# Design review: a minibinder against Cmr5

The target was the CRISPR type III-B/RAMP module-associated protein Cmr5 from Cyanophyceae.

Target sequence: MTFDPRTIATPVYEALSGLRTQYNNQDARLKEQKSQAVELYTYLSTWGIMRLKAEETALSQDGKKDVVKKYFACLEQLSEIKNLANSDGLKTLKTLGTDEYLGLTGLGLTVAQEFSFWANAIYHDIKGE

Starting binder sequence: SEEEREYEAILKILQPLQLIVDIFFIKSEKGELSDEEEVIYKALSSFLDALQSYFSKRFGGNR

The two are predicted to dock like this:
């Protein structure tokens, strides 16, 4: 797939819309999803992408895990870095060259901003945690 | 507001610091840190831990 940087919003919107449709009427899970998505940018800015990837398996709240998994799926698609979204993602991050890690971090922050923006729109009627 | 300006200023410091510490971590995993880089890495990691803790405590519930 050929990336167009202007289309970062599309995979993010589709990921969150899909989660909302899939878990319709599961209010607790939707609240967890919204909470994680609106805070992604601040989390990455504070703690970095490597810690967020570790949280994918460490989080106990299923709705938060849903969002982190979708985030890395979007990031893998947009960055074209293979094996980022699967269970090898930490190994992949640890083995990137400096230039790749710099680029991925920049793209990752932009994707996180899109998640936060679309979460407020898609989950507008859900009160956060 | 003054609080919002402080928030933004600290967050803009955290982003590049976390990036640099991550790069040092990756180099450490590959065995590529010099002795001088190891000293810098430990100092930066300690400072970043403190600043992250402060930032999270100060702004985690105010935003």
């Amino acid at each position: 797939m050929t990336f167009d940087p202007r289309t970062i919003a599309t995979p993010v919107y589709e990921a969150l819309s899909g989660l909302r449709t899939q878990y319709n009427n599961q209010d607790a899970r939707l609240k967890e999803q919204k909470s994680q998505a609106v805070e992604l940018y601040t989390y990455l800015s504070t703690w970095g992408i490597m810690r967020l990837k570790a949280e994918e398996t460490a989080l106990s709240q299923d709705g938060k895990k849903d969002v982190v998994k979708k985030y890395f799926a979007c990031l893998e698609q947009l960055s074209e870095i293979k094996n980022l979204a699967n269970s090898d993602g930490l190994k992949t991050l640890k083995t990137l060259g400096t230039d790749e890690y710099l680029g991925l971090t920049g793209l990752g922050l932009t994707v996180a901003q899109e998640f936060s923006f679309w979460a407020n729109a898609i989950y507008h009627d859900i009160k956060g945690e | 507001s003054e609080e919002e300006r402080e928030y933004e200023a600290i967050l803009k410091i955290l982003q590049p610091l976390q990036l640099i510490v991550d790069i040092f971590f990756i180099k450490s995993e590959k065995g590529e840190l010099s002795d001088e880089e190891e000293v810098i890495y430990k100092a930066l990691s300690s400072f970043l831990d403190a600043l992250q803790s402060y930032f999270s405590k100060r702004f985690g519930g105010n935003r």

Nothing here rests on binding measurements; every structure and every effect is a prediction.

## 1. p.Phe25Glu

The mutation p.Phe25Glu, in helix 1 of the binder, was predicted to be neutral. Phe25 had rested against target Met50 and Lys94. The glutamate instead formed a salt bridge with Lys94, as did binder Glu29, so charge pairing may have offset the lost packing. The starting design remained the current lead.

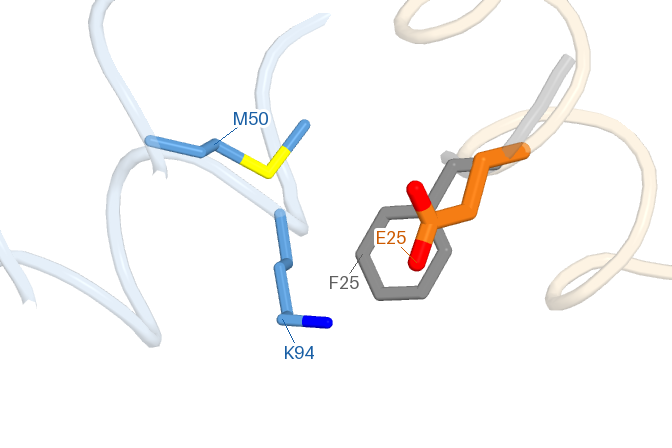
Binder p.Phe25Glu, with the old side chain in gray, the new one in orange, and target Met50 and Lys94 in blue. The close-ups each come from a single predicted structure, whose polar contacts are dashed; some don't hold up in repeat predictions, and the text doesn't count them.

## 2. p.Asp22Phe

The predicted effect of p.Asp22Phe, one helical turn earlier, was neutral. Asp22 had touched target Tyr101 and hydrogen-bonded to it; phenylalanine lay against Tyr101 and Met50 without that bond. Elsewhere, binder Leu11, Glu29 and Phe55 gained contacts while Gln18 and Phe25 lost some. These changes apparently balanced, and the mutation was not kept.

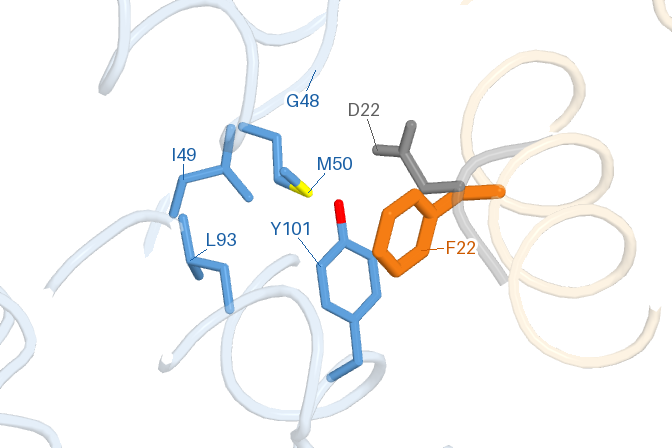
Binder p.Asp22Phe among target Gly48, Ile49, Met50, Leu93 and Tyr101.

## 3. p.Leu11Phe

Earlier in helix 1, p.Leu11Phe was predicted to be deleterious and was set aside. Leu11 had sat against target Ser45, but the mutant could not be placed reliably on the target. A rigid aromatic ring may have been too bulky for the space beside that target helix.

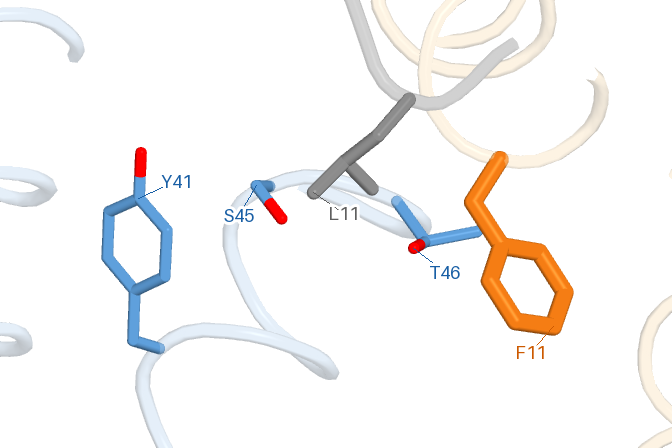
Binder p.Leu11Phe beside target Tyr41, Ser45 and Thr46.

## 4. p.Gln18Met

In the middle of helix 1, p.Gln18Met had a strongly negative predicted effect, leaving the current lead unchanged. Gln18 had lain against target Trp47 and the loop residue Gly48, and no dependable binding arrangement emerged with methionine. Methionine has a similar reach but no amide, which suggested that this site preferred a polar group.

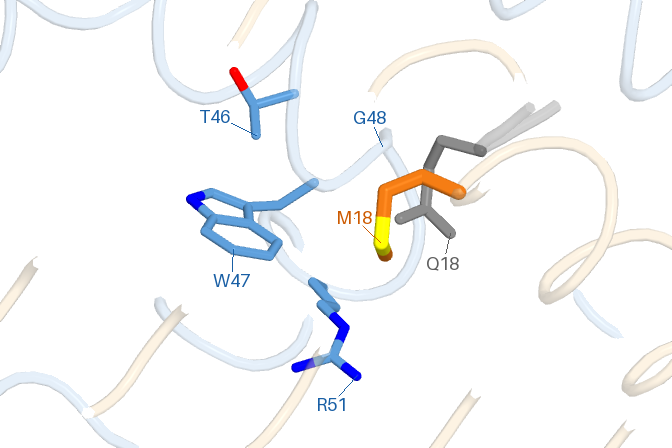
Binder p.Gln18Met with target Thr46, Trp47, Gly48 and Arg51.

## 5. p.Tyr7Ile

The mutant p.Tyr7Ile, altered near the start of helix 1, was predicted to be deleterious and was dropped. Tyr7 had formed a hydrogen bond with target Thr42. Isoleucine is shorter and has no hydroxyl, so losing that bond was a plausible cause, although the mutant's own contacts were uncertain.

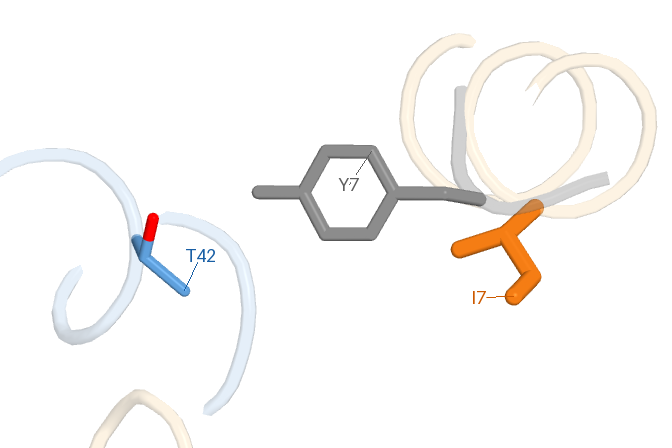
Binder p.Tyr7Ile, laid onto the earlier design's pose, next to target Thr42.

## 6. p.Ile26Phe

Late in helix 1, p.Ile26Phe was predicted to be strongly deleterious. Ile26 had nestled among target Met50, Lys94 and Tyr101, whereas the mutant had no well-defined position on the target. The longer, flat ring probably fitted poorly where a compact aliphatic side chain had sat. Isoleucine was retained.

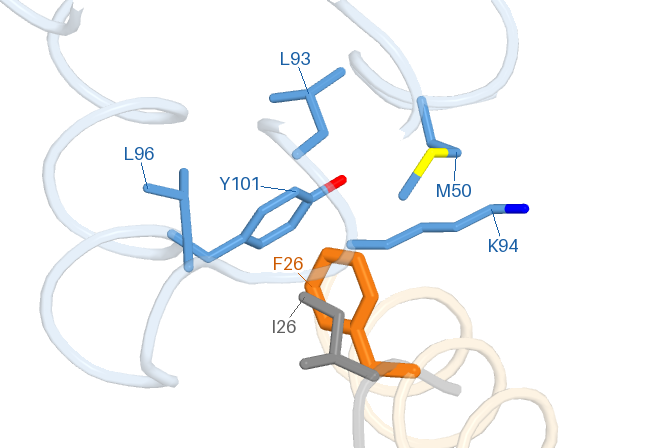
Binder p.Ile26Phe among target Met50, Leu93, Lys94, Leu96 and Tyr101.

## 7. p.Leu14Phe

For p.Leu14Phe in helix 1, the prediction was neutral. Phenylalanine leaned on target Thr46 as leucine had, suggesting room for a larger nonpolar group. Binder Gln18 gained contact with Thr46 and a hydrogen bond to the target Trp47 backbone, while binder Gln52 lost its bond to the Thr46 backbone. The current lead stood.

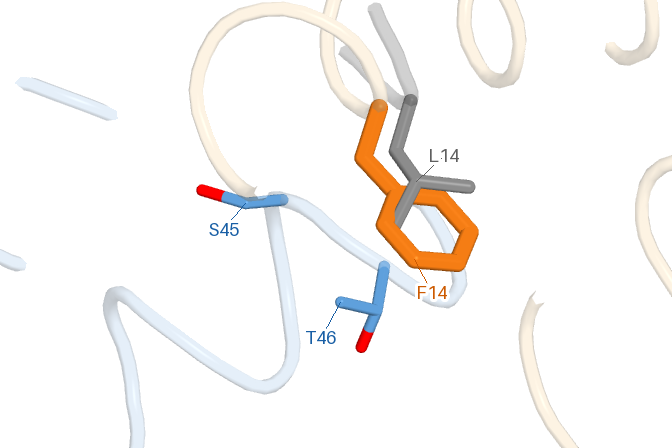
Binder p.Leu14Phe beside target Ser45 and Thr46.

## 8. p.Asp22Glu

Lengthening the acidic side chain with p.Asp22Glu was predicted to be neutral. Glutamate preserved the packing and hydrogen bond with target Tyr101, reached target Gly48 and bonded to the backbone of Ile49. Binder Gln18 also gained a bond to the target Trp47 backbone. The contacts did not explain the lack of benefit, and aspartate stayed.

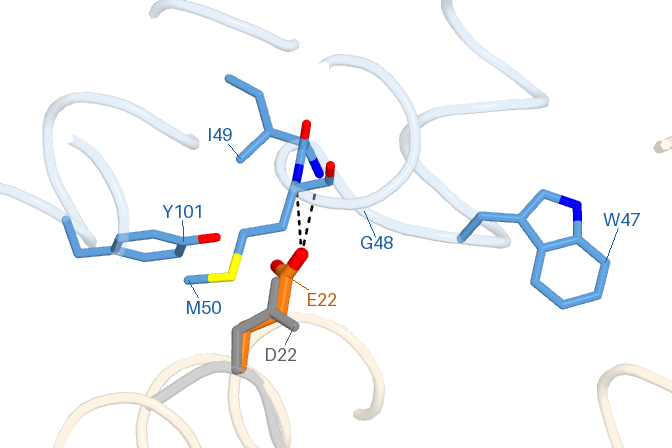
Binder p.Asp22Glu with target Trp47, Gly48, Ile49, Met50 and Tyr101.

## 9. p.Ile23Val

The predicted effect of p.Ile23Val in helix 1 was strongly negative, and it was not adopted. Ile23 had rested on target Thr98 and Leu102; the valine mutant gave no trustworthy complex. Valine is only one carbon smaller, so the binder may have needed isoleucine's full reach to meet this target helix.

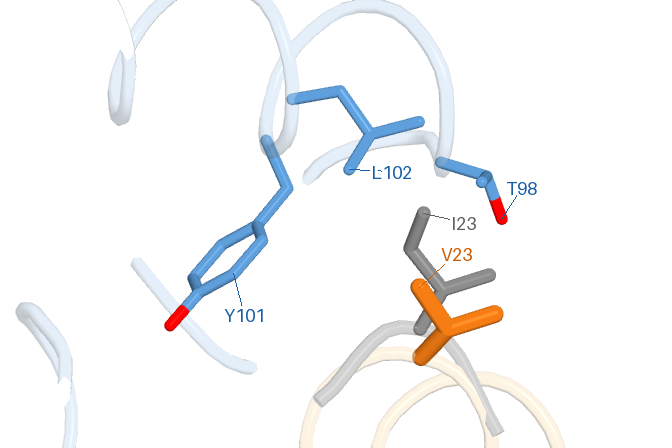
Binder p.Ile23Val near target Thr98, Tyr101 and Leu102.

## 10. p.Gln18Val

The mutation p.Gln18Val was predicted to be deleterious and was discarded. Glutamine had contacted target Trp47 and Gly48, but valine's placement was unresolved. Both a long and a short nonpolar residue had now fared worse here, pointing to the missing amide more than to size alone.

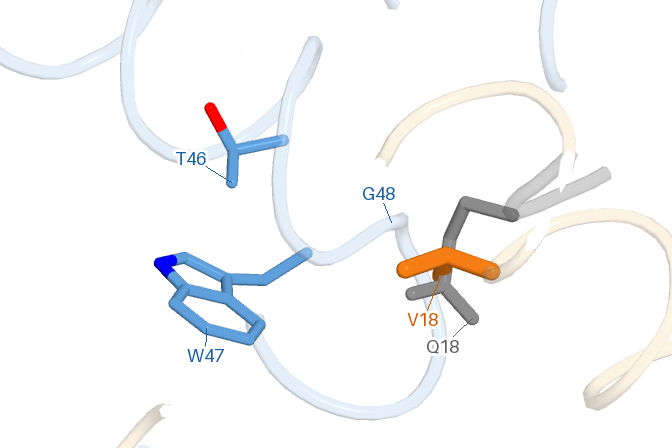
Binder p.Gln18Val beside target Thr46, Trp47 and Gly48.

## 11. p.Leu19Ala

Midway along helix 1, p.Leu19Ala was predicted to be beneficial, and this mutant became the current lead. Leu19 had pressed against target Tyr101, Leu102 and Thr105, which alanine only grazed. Reduced contact did not itself explain the gain. Leucine may have crowded the surface, with the small, helix-favoring alanine letting the binder settle more easily.

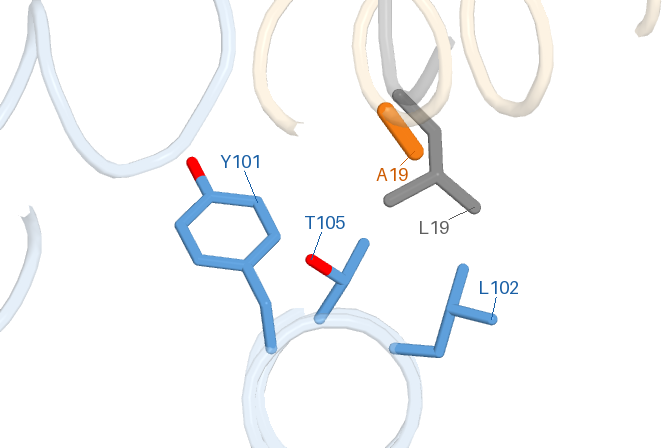
Binder p.Leu19Ala with target Tyr101, Leu102 and Thr105.

## 12. p.Asp22Ile

Added to the Ala19 lead, p.Asp22Ile had a strongly negative predicted effect and was not kept. Aspartate had supplied packing and a hydrogen bond at target Tyr101, while the mutant could not be positioned with confidence. Phenylalanine had lost that bond without penalty in the starting design, so isoleucine's branching near the backbone was a likelier cause, though the backgrounds differed.

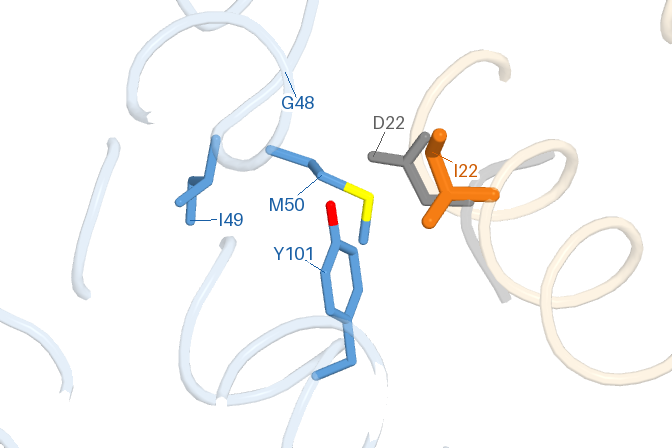
Binder p.Asp22Ile among target Gly48, Ile49, Met50 and Tyr101.

## 13. p.Gln18Asn

Shortening the amide side chain with p.Gln18Asn was predicted to be strongly beneficial. Asparagine kept glutamine's contacts with target Trp47 and Gly48 and added hydrogen bonds to the target backbone at Ser45 and Thr46. The shorter side chain apparently held its amide at a suitable distance for bonds that neither methionine nor valine could offer.

Binder Ala19, Asp22 and Ile23 also gained packing against target Thr105, Met50 and Tyr101, respectively, consistent with a closer fit, although a backbone-to-backbone bond between binder Gln15 and target Ser45 disappeared. The current lead became p.Gln18Asn + p.Leu19Ala.

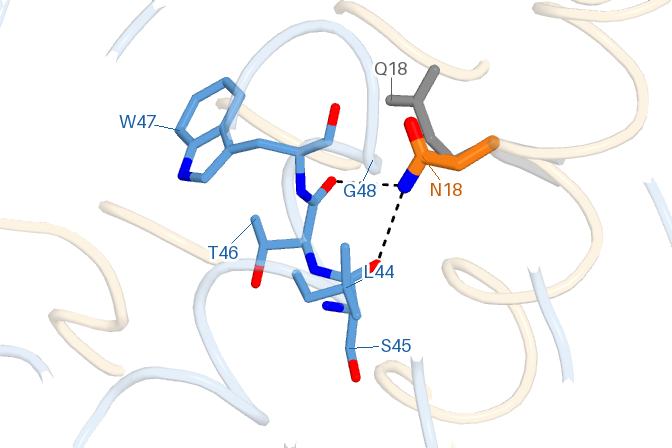
Binder p.Gln18Asn alongside target Leu44, Ser45, Thr46, Trp47 and Gly48.

## 14. p.Phe25Glu

Repeated on the double mutant, p.Phe25Glu was predicted to be neutral. Phenylalanine had touched target Met50 and Lys94, but this time glutamate found no stable partner, and binder Asp22 lost contact with Met50. Position 25 therefore seemed to add little to predicted binding. The current lead was unchanged.

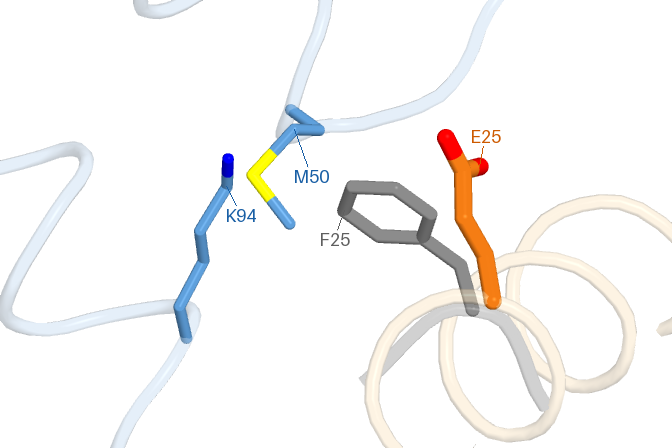
Binder p.Phe25Glu next to target Met50 and Lys94.

## 15. p.Leu14His

The mutation p.Leu14His was predicted to be strongly deleterious, so leucine stayed. Leu14 had covered target Thr46, and the mutant yielded no reliable interface. Phenylalanine had been tolerated here in the starting design, making histidine's polarity a more plausible cause than its ring, although the newer lead may also have been less accommodating.

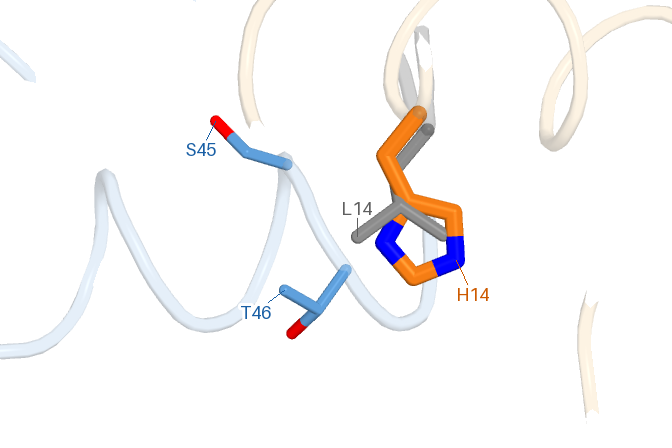
Binder p.Leu14His beside target Ser45 and Thr46.

## 16. p.Asp22Trp

With p.Asp22Trp, the predicted effect was strongly negative, and the current lead stood. Asp22 had fitted against target Met50 and Tyr101 and hydrogen-bonded to the tyrosine; how the mutant would sit was unclear. The indole may have been too large for a site that had accepted glutamate and phenylalanine before positions 18 and 19 were shortened.

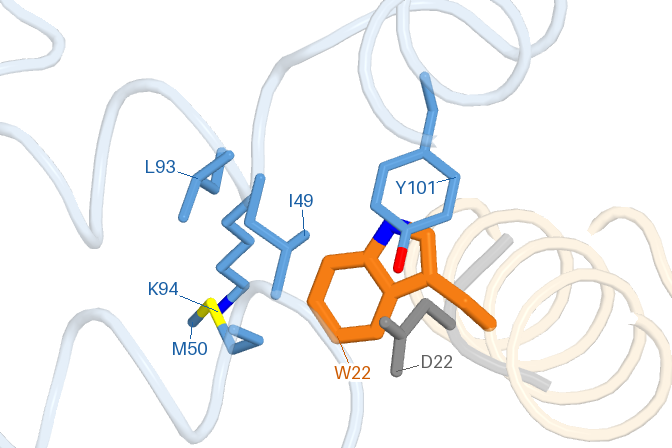
Binder p.Asp22Trp among target Ile49, Met50, Leu93, Lys94 and Tyr101.

## 17. p.Gln15Met

In helix 1, p.Gln15Met was predicted to be strongly deleterious and was not carried forward. Methionine preserved glutamine's packing against target Ser45 and Leu109 but lost the hydrogen bonds to Tyr41 and Ser45. Binder Leu11 and Ala19 also lost contact with target Tyr41 and Thr105, respectively. The amide probably helped anchor the helix in a way that packing alone could not.

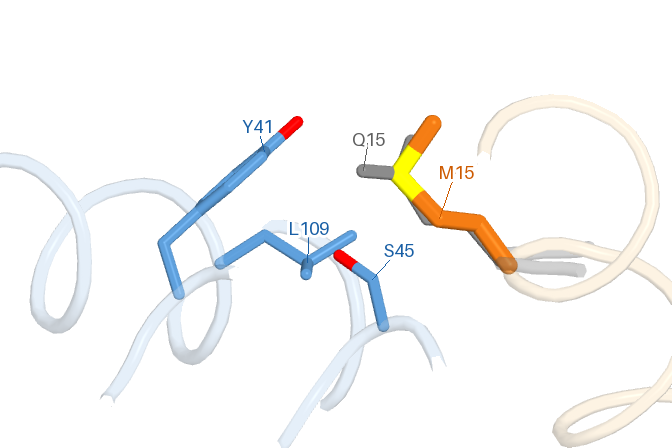
Binder p.Gln15Met with target Tyr41, Ser45 and Leu109.

## The final design

The best design overall was p.Gln18Asn + p.Leu19Ala, which ranked far above the start and had a confidently predicted interface.

Final binder sequence: SEEEREYEAILKILQPLNAIVDIFFIKSEKGELSDEEEVIYKALSSFLDALQSYFSKRFGGNR

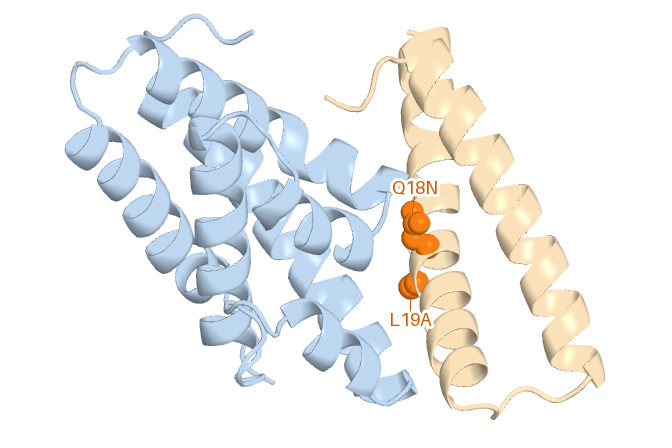
The whole final complex, with the target in pale blue, the binder in pale orange and the side chains that differ from the start as orange spheres.

## What Cmr5 wants from a binder

The predictions favored a binder helix with compact, polar side chains facing the target stretch from Tyr41 to Gly48. Binder Asn18 bonded to the backbone of target Ser45 and Thr46, and binder Gln15 to target Tyr41 and Ser45. Farther out, the longer binder Tyr7 reached target Thr42. Every nonpolar replacement tried at these binder positions was deleterious. Alanine was preferred to leucine at position 19, opposite target Thr105, and Asn18 was assessed only alongside it, so the pair is best kept together.

Nonpolar contacts appeared to depend on shape. The models favored isoleucine at binder position 23, against target Thr98, Tyr101 and Leu102, and at position 26, against target Met50, Lys94 and Tyr101. Leucine suited binder position 11, and either leucine or phenylalanine suited 14. Position 22 accepted aspartate, glutamate or phenylalanine in the starting design, and 25 accepted phenylalanine or glutamate in both backgrounds tested. Binder Glu29 paired with target Lys94, binder Gln52 and Phe55 in helix 2 met target Thr46, and binder Arg63 touched target Tyr43, but none of these was varied.

The predictions argued against phenylalanine at binder positions 11 and 26, histidine at 14, isoleucine or tryptophan at 22, and valine at 23. Added bulk never brought a predicted gain; the favored design had smaller side chains at the center of helix 1 and an amide placed to meet the target backbone.